# Reshaping a minibinder against a Legionella feeleii acetyltransferase

Target acetyltransferase: MTIIRSAAKQDATALLPLLEQLGYPQNLEDIENRIALFTQQDVYGIAVAEHNKKIIACIAWSTSTIFVSSKIRIHVEALVVDNQYRGQGIGKKLMHFLEGYAKVFCPCIIDLTSGQRRAEDGSHDFYKKLGYLNEGSTAKLYFRKEL

Starting minibinder, 89 residues: LSERLREIVKKVYEQAKEELRRLGLLTDDVRLSVGVEKDGEKYNAEIMIRNRKARVPFIAFDVPEEDVDAAFQAIKNGIIALYKEYMNQ

Here is the predicted structure of the unmutated complex.
Amino acid sequence: MTIIRSAAKQDATALLPLLEQLGYPQNLEDIENRIALFTQQDVYGIAVAEHNKKIIACIAWSTSTIFVSSKIRIHVEALVVDNQYRGQGIGKKLMHFLEGYAKVFCPCIIDLTSGQRRAEDGSHDFYKKLGYLNEGSTAKLYFRKEL
Amino acid sequence: LSERLREIVKKVYEQAKEELRRLGLLTDDVRLSVGVEKDGEKYNAEIMIRNRKARVPFIAFDVPEEDVDAAFQAIKNGIIALYKEYMNQ
């Protein structure tokens, strides 16, 4: 039985290996602080997938208004499934969980970015099969500067 | 839904509501929902607690019909503990 649920503060330890697999190793205190932020403010969200009480995946998101549109934007901040549990539809269930959550904000969009390295592990095909497009008006360049 | 499943949903709703009341967490702004949805040959069981501060869903996926009550008991116990934690933040 797989349960998808809102994250709890005690999930932080289980998230460390997931975030390391995603390529973003974190210390425990930083993850605890991020979970607190993402559970205490209504513009953020984080959920986990449990299989036999083991945390095997997570999804985190933020919501915002869009200056040039009446739509609400929901941005997927992270989606990771433990390598040992990939290919079992857990990522699809997490995205469906978020899409169900997002319905209260309609009209809305859900968007995300996916790095070139993740194209090699099939992540781009995964999102495309779920209806996430990077064509036409959705084909945008990503520009970034650290200060 | 079968009559058995409807009875399970009602029971779980009343159990969760009473547990929230005992904990002093059943405030006027609390909305509790309990539901089950067929997905192919199996069921998805959901409990949600929300208020002005939080929206806390628990969903058990791919539950065989004979296991729906046990799945609801598991997520009921989990969601009440988590909701209490959120309200203490």
């Amino acid at each position: 039985m797989t349960i998808i649920r809102s994250a709890a503060k005690q999930d932080a330890t289980a998230l460390l290996p997931l975030l390391e697999q995603l390529g973003y190793p974190q210390n425990l205190e930083d993850i605890e602080n991020r979970i607190a932020l993402f559970t205490q403010q209504d513009v953020y969200g984080i959920a986990v997938a449990e299989h036999n009480k083991k945390i095997i995946a997570c999804i985190a998101w933020s919501t915002s208004t869009i200056f040039v549109s009446s739509k609400i934007r929901i941005h997927v901040e992270a989606l990771v499934v433990d390598n040992q549990y990939r290919g079992q539809g857990i990522g699809k269930k997490l995205m469906h969980f978020l899409e169900g959550y997002a319905k209260v904000f309609c009209p809305c969009i859900i968007d995300l970015t996916s790095g070139q390295r993740r194209a090699e592990d099939g992540s781009h095909d995964f999102y495309k099969k779920l209806g996430y497009l990077n064509e036409g008006s959705t084909a945008k360049l990503y520009f970034r500067k650290e200060l | 839904l079968s009559e058995r499943l409807r009875e399970i949903v009602k029971k779980v709703y009343e159990q969760a509501k009473e547990e929230l009341r005992r904990l002093g967490l059943l405030t006027d702004d609390v909305r509790l929902s309990v539901g089950v949805e067929k997905d192919g040959e199996k069921y998805n069981a959901e409990i949600m607690i929300r208020n002005r501060k939080a929206r806390v869903p628990f969903i058990a996926f791919d539950v065989p019909e004979e296991d729906v009550d046990a799945a609801f008991q598991a997520i009921k116990n989990g969601i009440i503990a988590l909701y209490k934690e959120y309200m203490n933040q």

In the starting model, the binder's third strand paired with the target's N-terminal strand through backbone hydrogen bonds to Thr2, Ile4 and Ser6. Its side chains also reached a target helix carrying Lys93, Phe97 and Tyr101. The binder's second helix and tail lay along target residues Ser6 to Lys9, Thr39 and Gln40.

All structures and binding outcomes here were computed, not measured in any assay. Each candidate was compared with the parent sequence, meaning the best design up to that point.

## Candidate 1

The binder received glutamate in place of Phe58 and valine in place of Phe61, both on the pairing strand. Phe58 had rested against target Arg5, while Phe61 had paired with target Thr2 and touched Ile4 and Lys93.

Of the two sequences, the parent was by far the better predicted binder. The variant could not be placed reliably on the target. Losing two aromatic rings may have undermined the strand's packing, but neither substitution could be blamed individually.

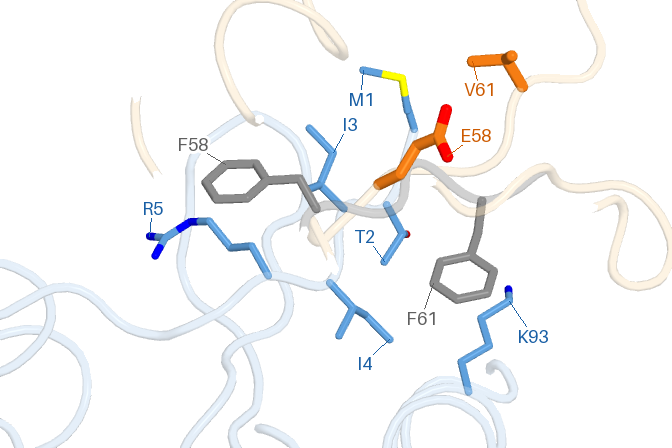
Glutamate at 58 and valine at 61 laid onto the parent's pose, with old side chains gray, new ones orange, and target residues, including Ile4, Arg5 and Lys93, blue. Dashes in these pictures mark polar contacts in a single prediction; the text follows the consensus of the predictions, so the two can differ.

## Candidate 2

Threonine in place of Phe58 came with glutamate in place of Ala60. The original strand residues had touched target Arg5 and Met1, respectively.

This pair was flagged as probably much looser than the parent sequence, and no dependable binding arrangement emerged. Removal of Phe58 was shared with candidate 1, which suggested that the ring mattered, although a charge beside the nonpolar target Met1 could also have hurt.

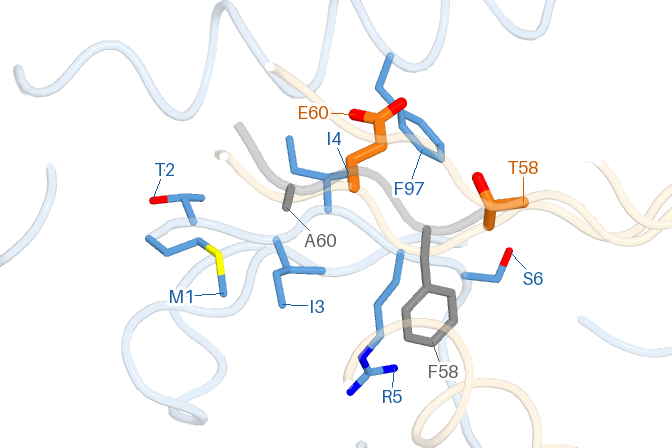
Threonine at 58 and glutamate at 60 laid onto the parent's pose, near target Met1, Ile3 and Arg5.

## Candidate 3

Methionine went in place of Ala60, a small strand residue that had touched only target Met1.

This substitution improved predicted binding and became part of the parent sequence. Met60 reached both Met1 and Ile3 of the target, probably because its long, flexible side chain covered nonpolar surface beyond alanine's reach. Target Ile3 also exchanged its contact with binder Ile75 for one with Phe58, and binder Gln89 gained a hydrogen bond to target Thr39.

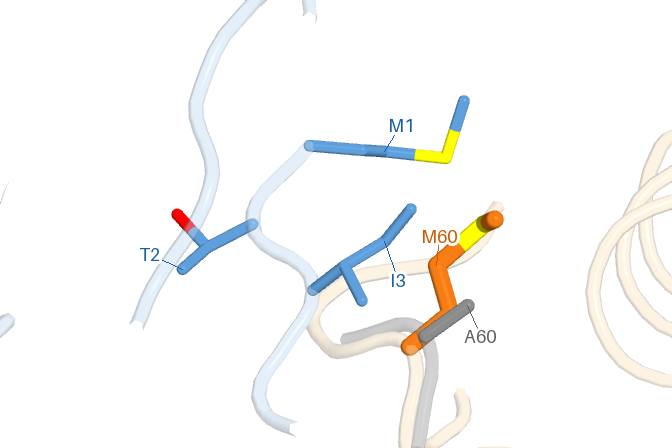
Methionine in place of Ala60, with target Met1, Thr2 and Ile3.

## Candidate 4

On the binder's second helix, arginine was tried in place of Tyr86. The tyrosine had lain against target Ser6 and Thr39 and hydrogen-bonded to the Ala7 backbone.

The computed call was worse, so the parent sequence stayed. Arg86 kept the Ala7 bond and Thr39 contact but not Ser6, and binder Gln89 lost its bond to Thr39. In this background, the flat ring may have supplied packing that arginine could not.

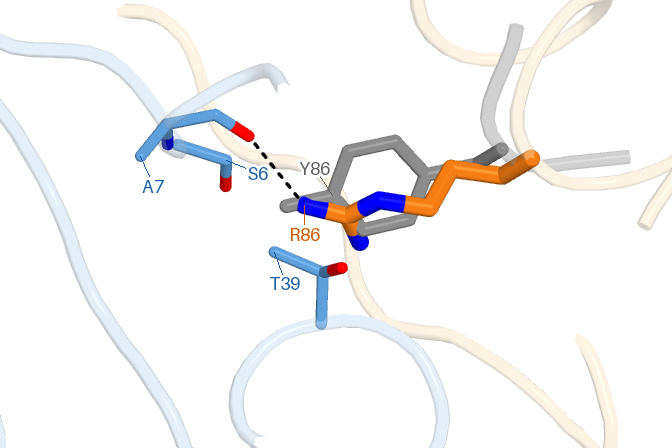
Arginine in place of Tyr86, with target Ser6, Ala7 and Thr39.

## Candidate 5

One helical turn away came methionine in place of Leu82, which had nestled against target Ser6 and Ala8.

The model said this greatly weakened the interface. Met82 touched target Arg5 and Ser6, leaving Ala8, and the bond between binder Gln89 and target Thr39 disappeared. Since both side chains are hydrophobic, leucine's branched shape probably mattered, though these modest shifts did not fully explain so large a drop.

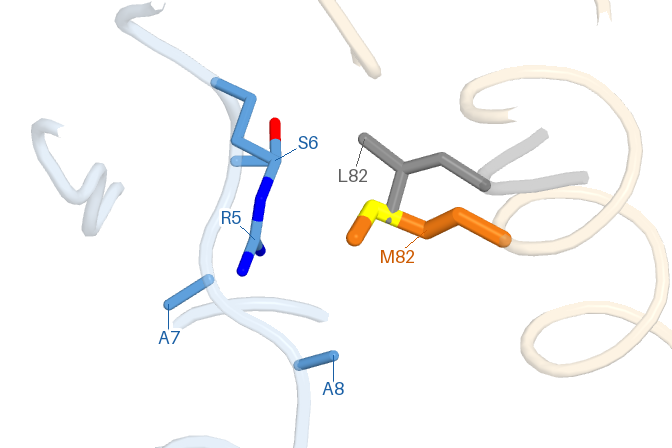
Methionine in place of Leu82, with target Arg5 through Ala8.

## Candidate 6

Serine was introduced in place of Arg55, a residue of the pairing strand that had leaned on target Tyr101 and Val104.

Neither sequence was the clearly better predicted binder, and the parent was retained. Ser55 touched only Tyr101. Arginine apparently offered little net benefit, perhaps because its extra packing was offset by holding a charge near nonpolar surface.

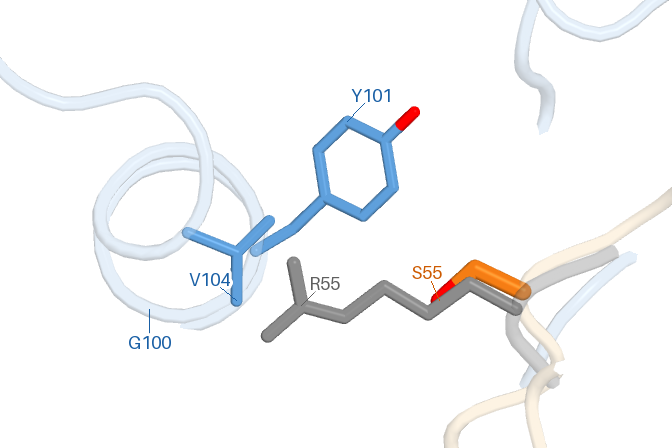
Serine in place of Arg55, with target Gly100, Tyr101 and Val104.

## Candidate 7

The second helix took aspartate in place of Glu85 and phenylalanine in place of Tyr86. Glu85 had hydrogen-bonded to target Gln10, while Tyr86 had bonded to the target's Ala7 backbone and touched Ser6 and Thr39.

The combination was flagged as probably looser than the parent sequence. Asp85 still reached Gln10, and Phe86 kept the ring contacts but had no hydroxyl for Ala7. Binder Leu82 and Gln89 also lost their links to target Ala8 and Thr39, respectively. The missing hydroxyl was a plausible cause, although it was not tested alone.

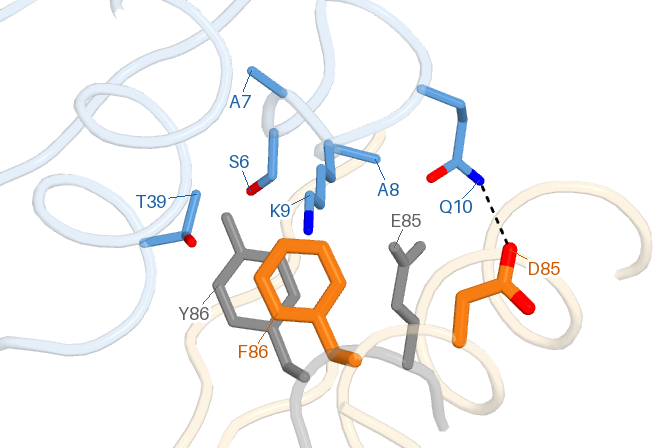
Aspartate at 85 and phenylalanine at 86, with target Ser6, Ala7, Gln10 and Thr39.

## Candidate 8

Asparagine went in place of Ile59. From the middle of the pairing strand, the isoleucine had bonded backbone to backbone with target Ile4 and pressed against Phe97.

Predicted binding worsened sharply, and the model found no convincing placement for the binder. Asparagine is polar and less inclined to form strands than isoleucine, so it may have compromised both the packing and the backbone pairing.

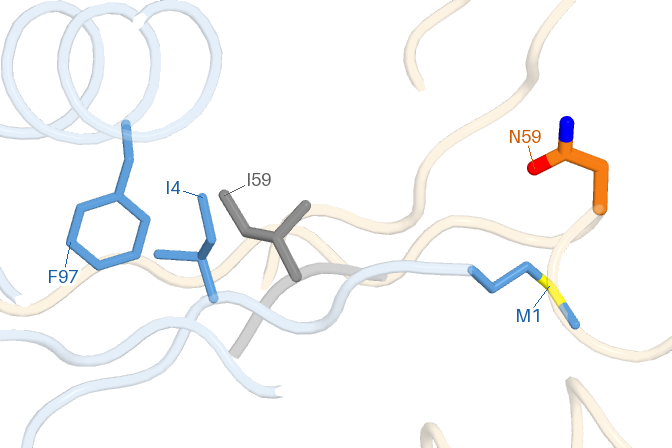
Asparagine in place of Ile59 laid onto the parent's pose, with target Met1, Ile4 and Phe97.

## Candidate 9

Isoleucine was tried in place of Arg55, the strand residue lying against target Tyr101 and Val104.

The computed call was much better, and this became the parent sequence. Ile55 kept both contacts, added target Phe105 and made a hydrogen bond from its backbone to target Gln41. Binder Tyr86 also reached Gln41, while binder Gln89 traded packing on target Gln40 for bonds to Lys9 and the Thr39 backbone. Because serine had changed little, the gain probably came from fitting a branched hydrophobic group to this patch rather than simply removing a charge.

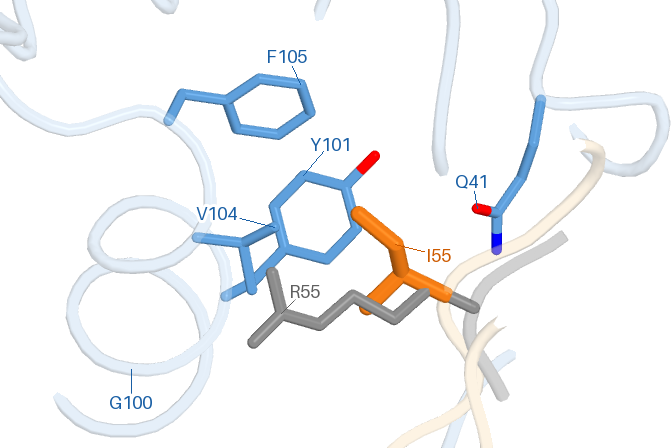
Isoleucine in place of Arg55, with target Gln41, Tyr101, Val104 and Phe105.

## Candidate 10

Phenylalanine in place of Ile55 accompanied valine in place of Phe61. Ile55 had engaged target Gln41, Tyr101, Val104 and Phe105, and the Phe61 ring had met target Ile4, Lys93 and His96.

Between the two, the parent sequence was predicted to bind far better. Phe55 retained only Tyr101. Val61 stayed paired with target Thr2 and touched Thr2 and Lys93, but lost Ile4 and His96. One side chain may have been too bulky and the other too short, though their effects could not be separated.

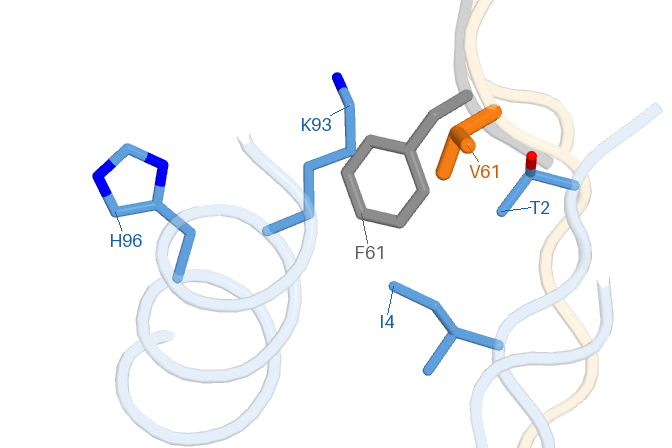
Valine in place of Phe61, with target Thr2, Ile4, Lys93 and His96.

## Candidate 11

Next came valine in place of Ile55, which had covered target Tyr101, Val104 and Phe105 and bonded to Gln41.

It was flagged as probably indistinguishable from the parent sequence, which kept isoleucine. Val55 covered the same hydrophobic patch without the Gln41 bond, and binder Met48 picked up target Val104. This suggested that branched nonpolar packing mattered more than that hydrogen bond.

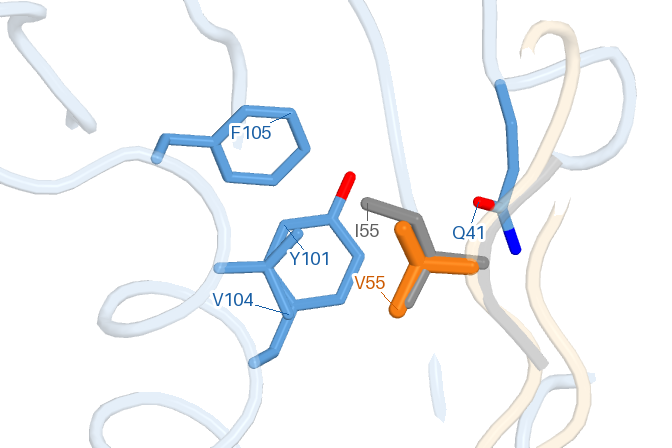
Valine in place of Ile55, with target Gln41, Tyr101, Val104 and Phe105.

## Candidate 12

Glutamine was put in place of Phe61, whose ring had sat among target Ile4, Lys93 and His96.

This substitution made predicted binding much worse. Gln61 preserved the pairing with target Thr2 and the Ile4 and Lys93 contacts, but lost His96. Farther away, binder Ile55 and Tyr86 let go of target Gln41. A flexible polar amide was probably a poor replacement for a broad aromatic face between the target's strand and helix.

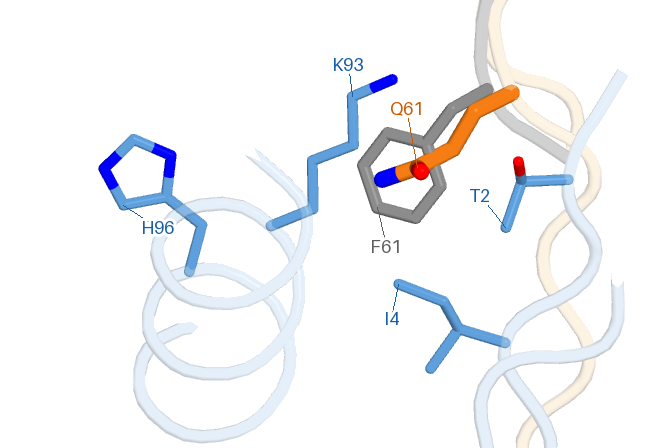
Glutamine in place of Phe61, with target Thr2, Ile4, Lys93 and His96.

## Candidate 13

In the loop after the pairing strand, leucine went in place of Asp62, which had formed a salt bridge with target Lys93.

The computed call was far worse. Leu62 found no lasting partner on the target, and bonds from binder Ile55 to target Gln41 and from binder Gln89 to target Lys9 also vanished. Loss of the charge pair was the simplest explanation, although aspartate may also have suited the loop's shape.

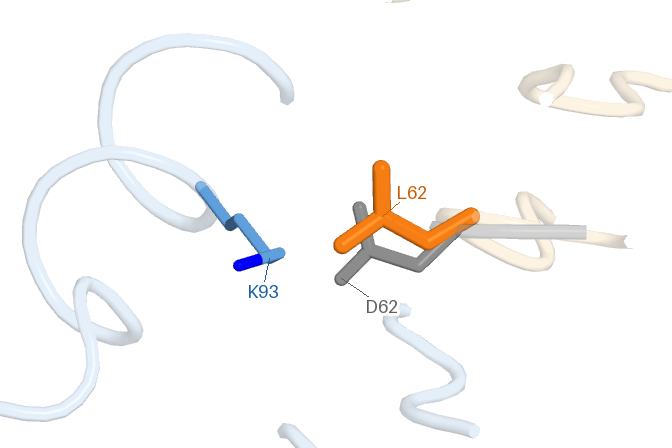
Leucine in place of Asp62, with target Lys93.

## Candidate 14

The binder's first strand received phenylalanine in place of Glu37, which had only grazed target His96.

According to the model, the interface remained about as strong, and the parent sequence stayed. Phe37 made no persistent target contact. A large hydrophobic group at the rim apparently added nothing without a surface to settle against.

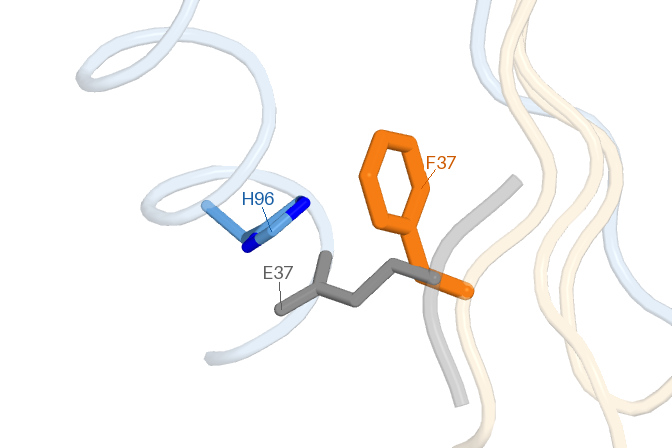
Phenylalanine in place of Glu37, with target His96.

## Candidate 15

Methionine in place of Pro57 was combined with tyrosine in place of Phe61. Pro57 had paired with target Ser6 and touched Phe97, while Phe61 had paired with target Thr2 and touched Ile4, Lys93 and His96.

Of the two sequences, the variant was the better predicted binder and became the parent. Both positions kept their contacts. Met57 added target Tyr101 and another backbone hydrogen bond to Ser6, plausibly through the amide hydrogen that proline lacks. Tyr61 added hydrogen bonds to target His96 and the backbone of Lys93 and Phe97. Binder Glu37 also bonded to His96, although a few contacts elsewhere lapsed. Either substitution, or both, could have produced the gain.

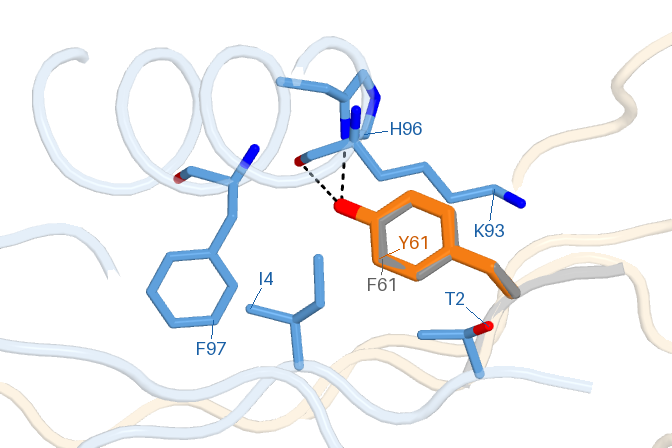
Tyrosine in place of Phe61, with target Ile4, Lys93, His96 and Phe97.

## Candidate 16

Glutamate in place of Met57 came with leucine in place of Glu85. Met57 had bonded to target Ser6 and lain across Phe97 and Tyr101, while Glu85 had bonded to target Gln10.

The pair was flagged as probably looser than the parent sequence. Glu57 kept the backbone bonds and Phe97 but lost Tyr101, and Leu85 merely brushed Gln10. The cost may have come from a charge beside aromatic surface, the lost hydrogen bond, or both.

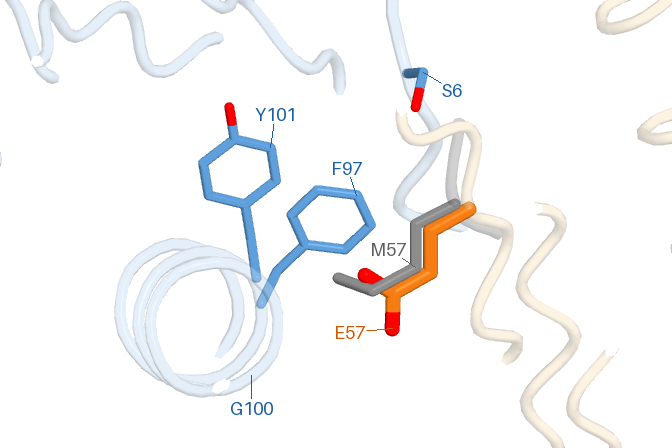
Glutamate in place of Met57, with target Ser6, Phe97 and Tyr101.

## Candidate 17

Arginine was again tried in place of Tyr86. In this parent sequence, the tyrosine had bonded to the target's Ala7 backbone and touched Thr39.

Predicted binding was essentially unchanged, and tyrosine was retained. Arg86 reproduced both interactions, and binder Val56 gained contact with target Ser6. Unlike in candidate 4, the tyrosine had no Ser6 contact to lose, which may explain why the same substitution fared differently.

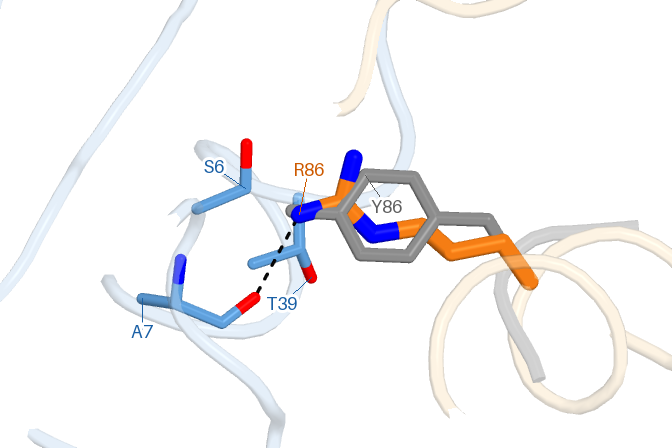
Arginine in place of Tyr86, beside target Ser6, Ala7 and Thr39.

## What the predictions favored

The best design overall was candidate 15: LSERLREIVKKVYEQAKEELRRLGLLTDDVRLSVGVEKDGEKYNAEIMIRNRKAIVMFIMYDVPEEDVDAAFQAIKNGIIALYKEYMNQ

It carried isoleucine in place of Arg55, methionine in place of both Pro57 and Ala60, and tyrosine in place of Phe61. Its interface was modelled with confidence, and it was predicted to bind far better than the starting design.

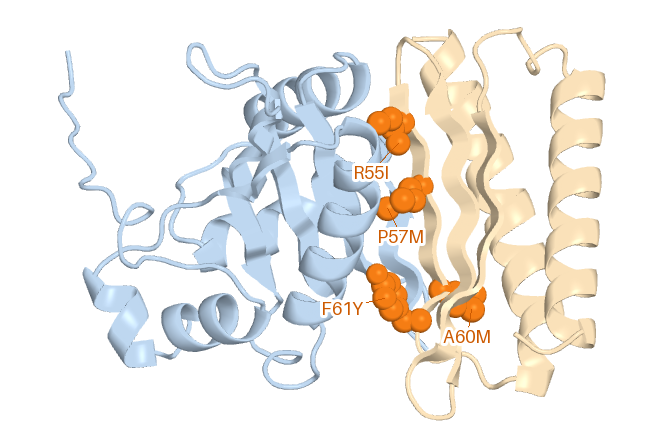
The final complex, with the target pale blue, the binder pale orange and side chains that differ from the start as orange spheres.

The predictions favored a binder strand paired with target Thr2, Ile4 and Ser6 and lined with hydrophobic side chains. That meant isoleucine or valine at 55 for the target's Tyr101, Val104 and Phe105 patch, isoleucine at 59 against target Phe97, methionine at 60 over target Ile3, and an aromatic ring at 61. Binder Met57 and Tyr61 were favored as a pair, and the case for keeping Phe58 also rested on double substitutions.

Around that strand, the models preferred aspartate at 62 opposite target Lys93, leucine at 82 against target Ser6 and Ala8, and apparently a hydrogen-bond donor at 86 for the target's Ala7 backbone, with tyrosine the more dependable choice. They argued against polar amides at 59 or 61, against giving up the salt bridge at 62, and against treating methionine as interchangeable with leucine at 82.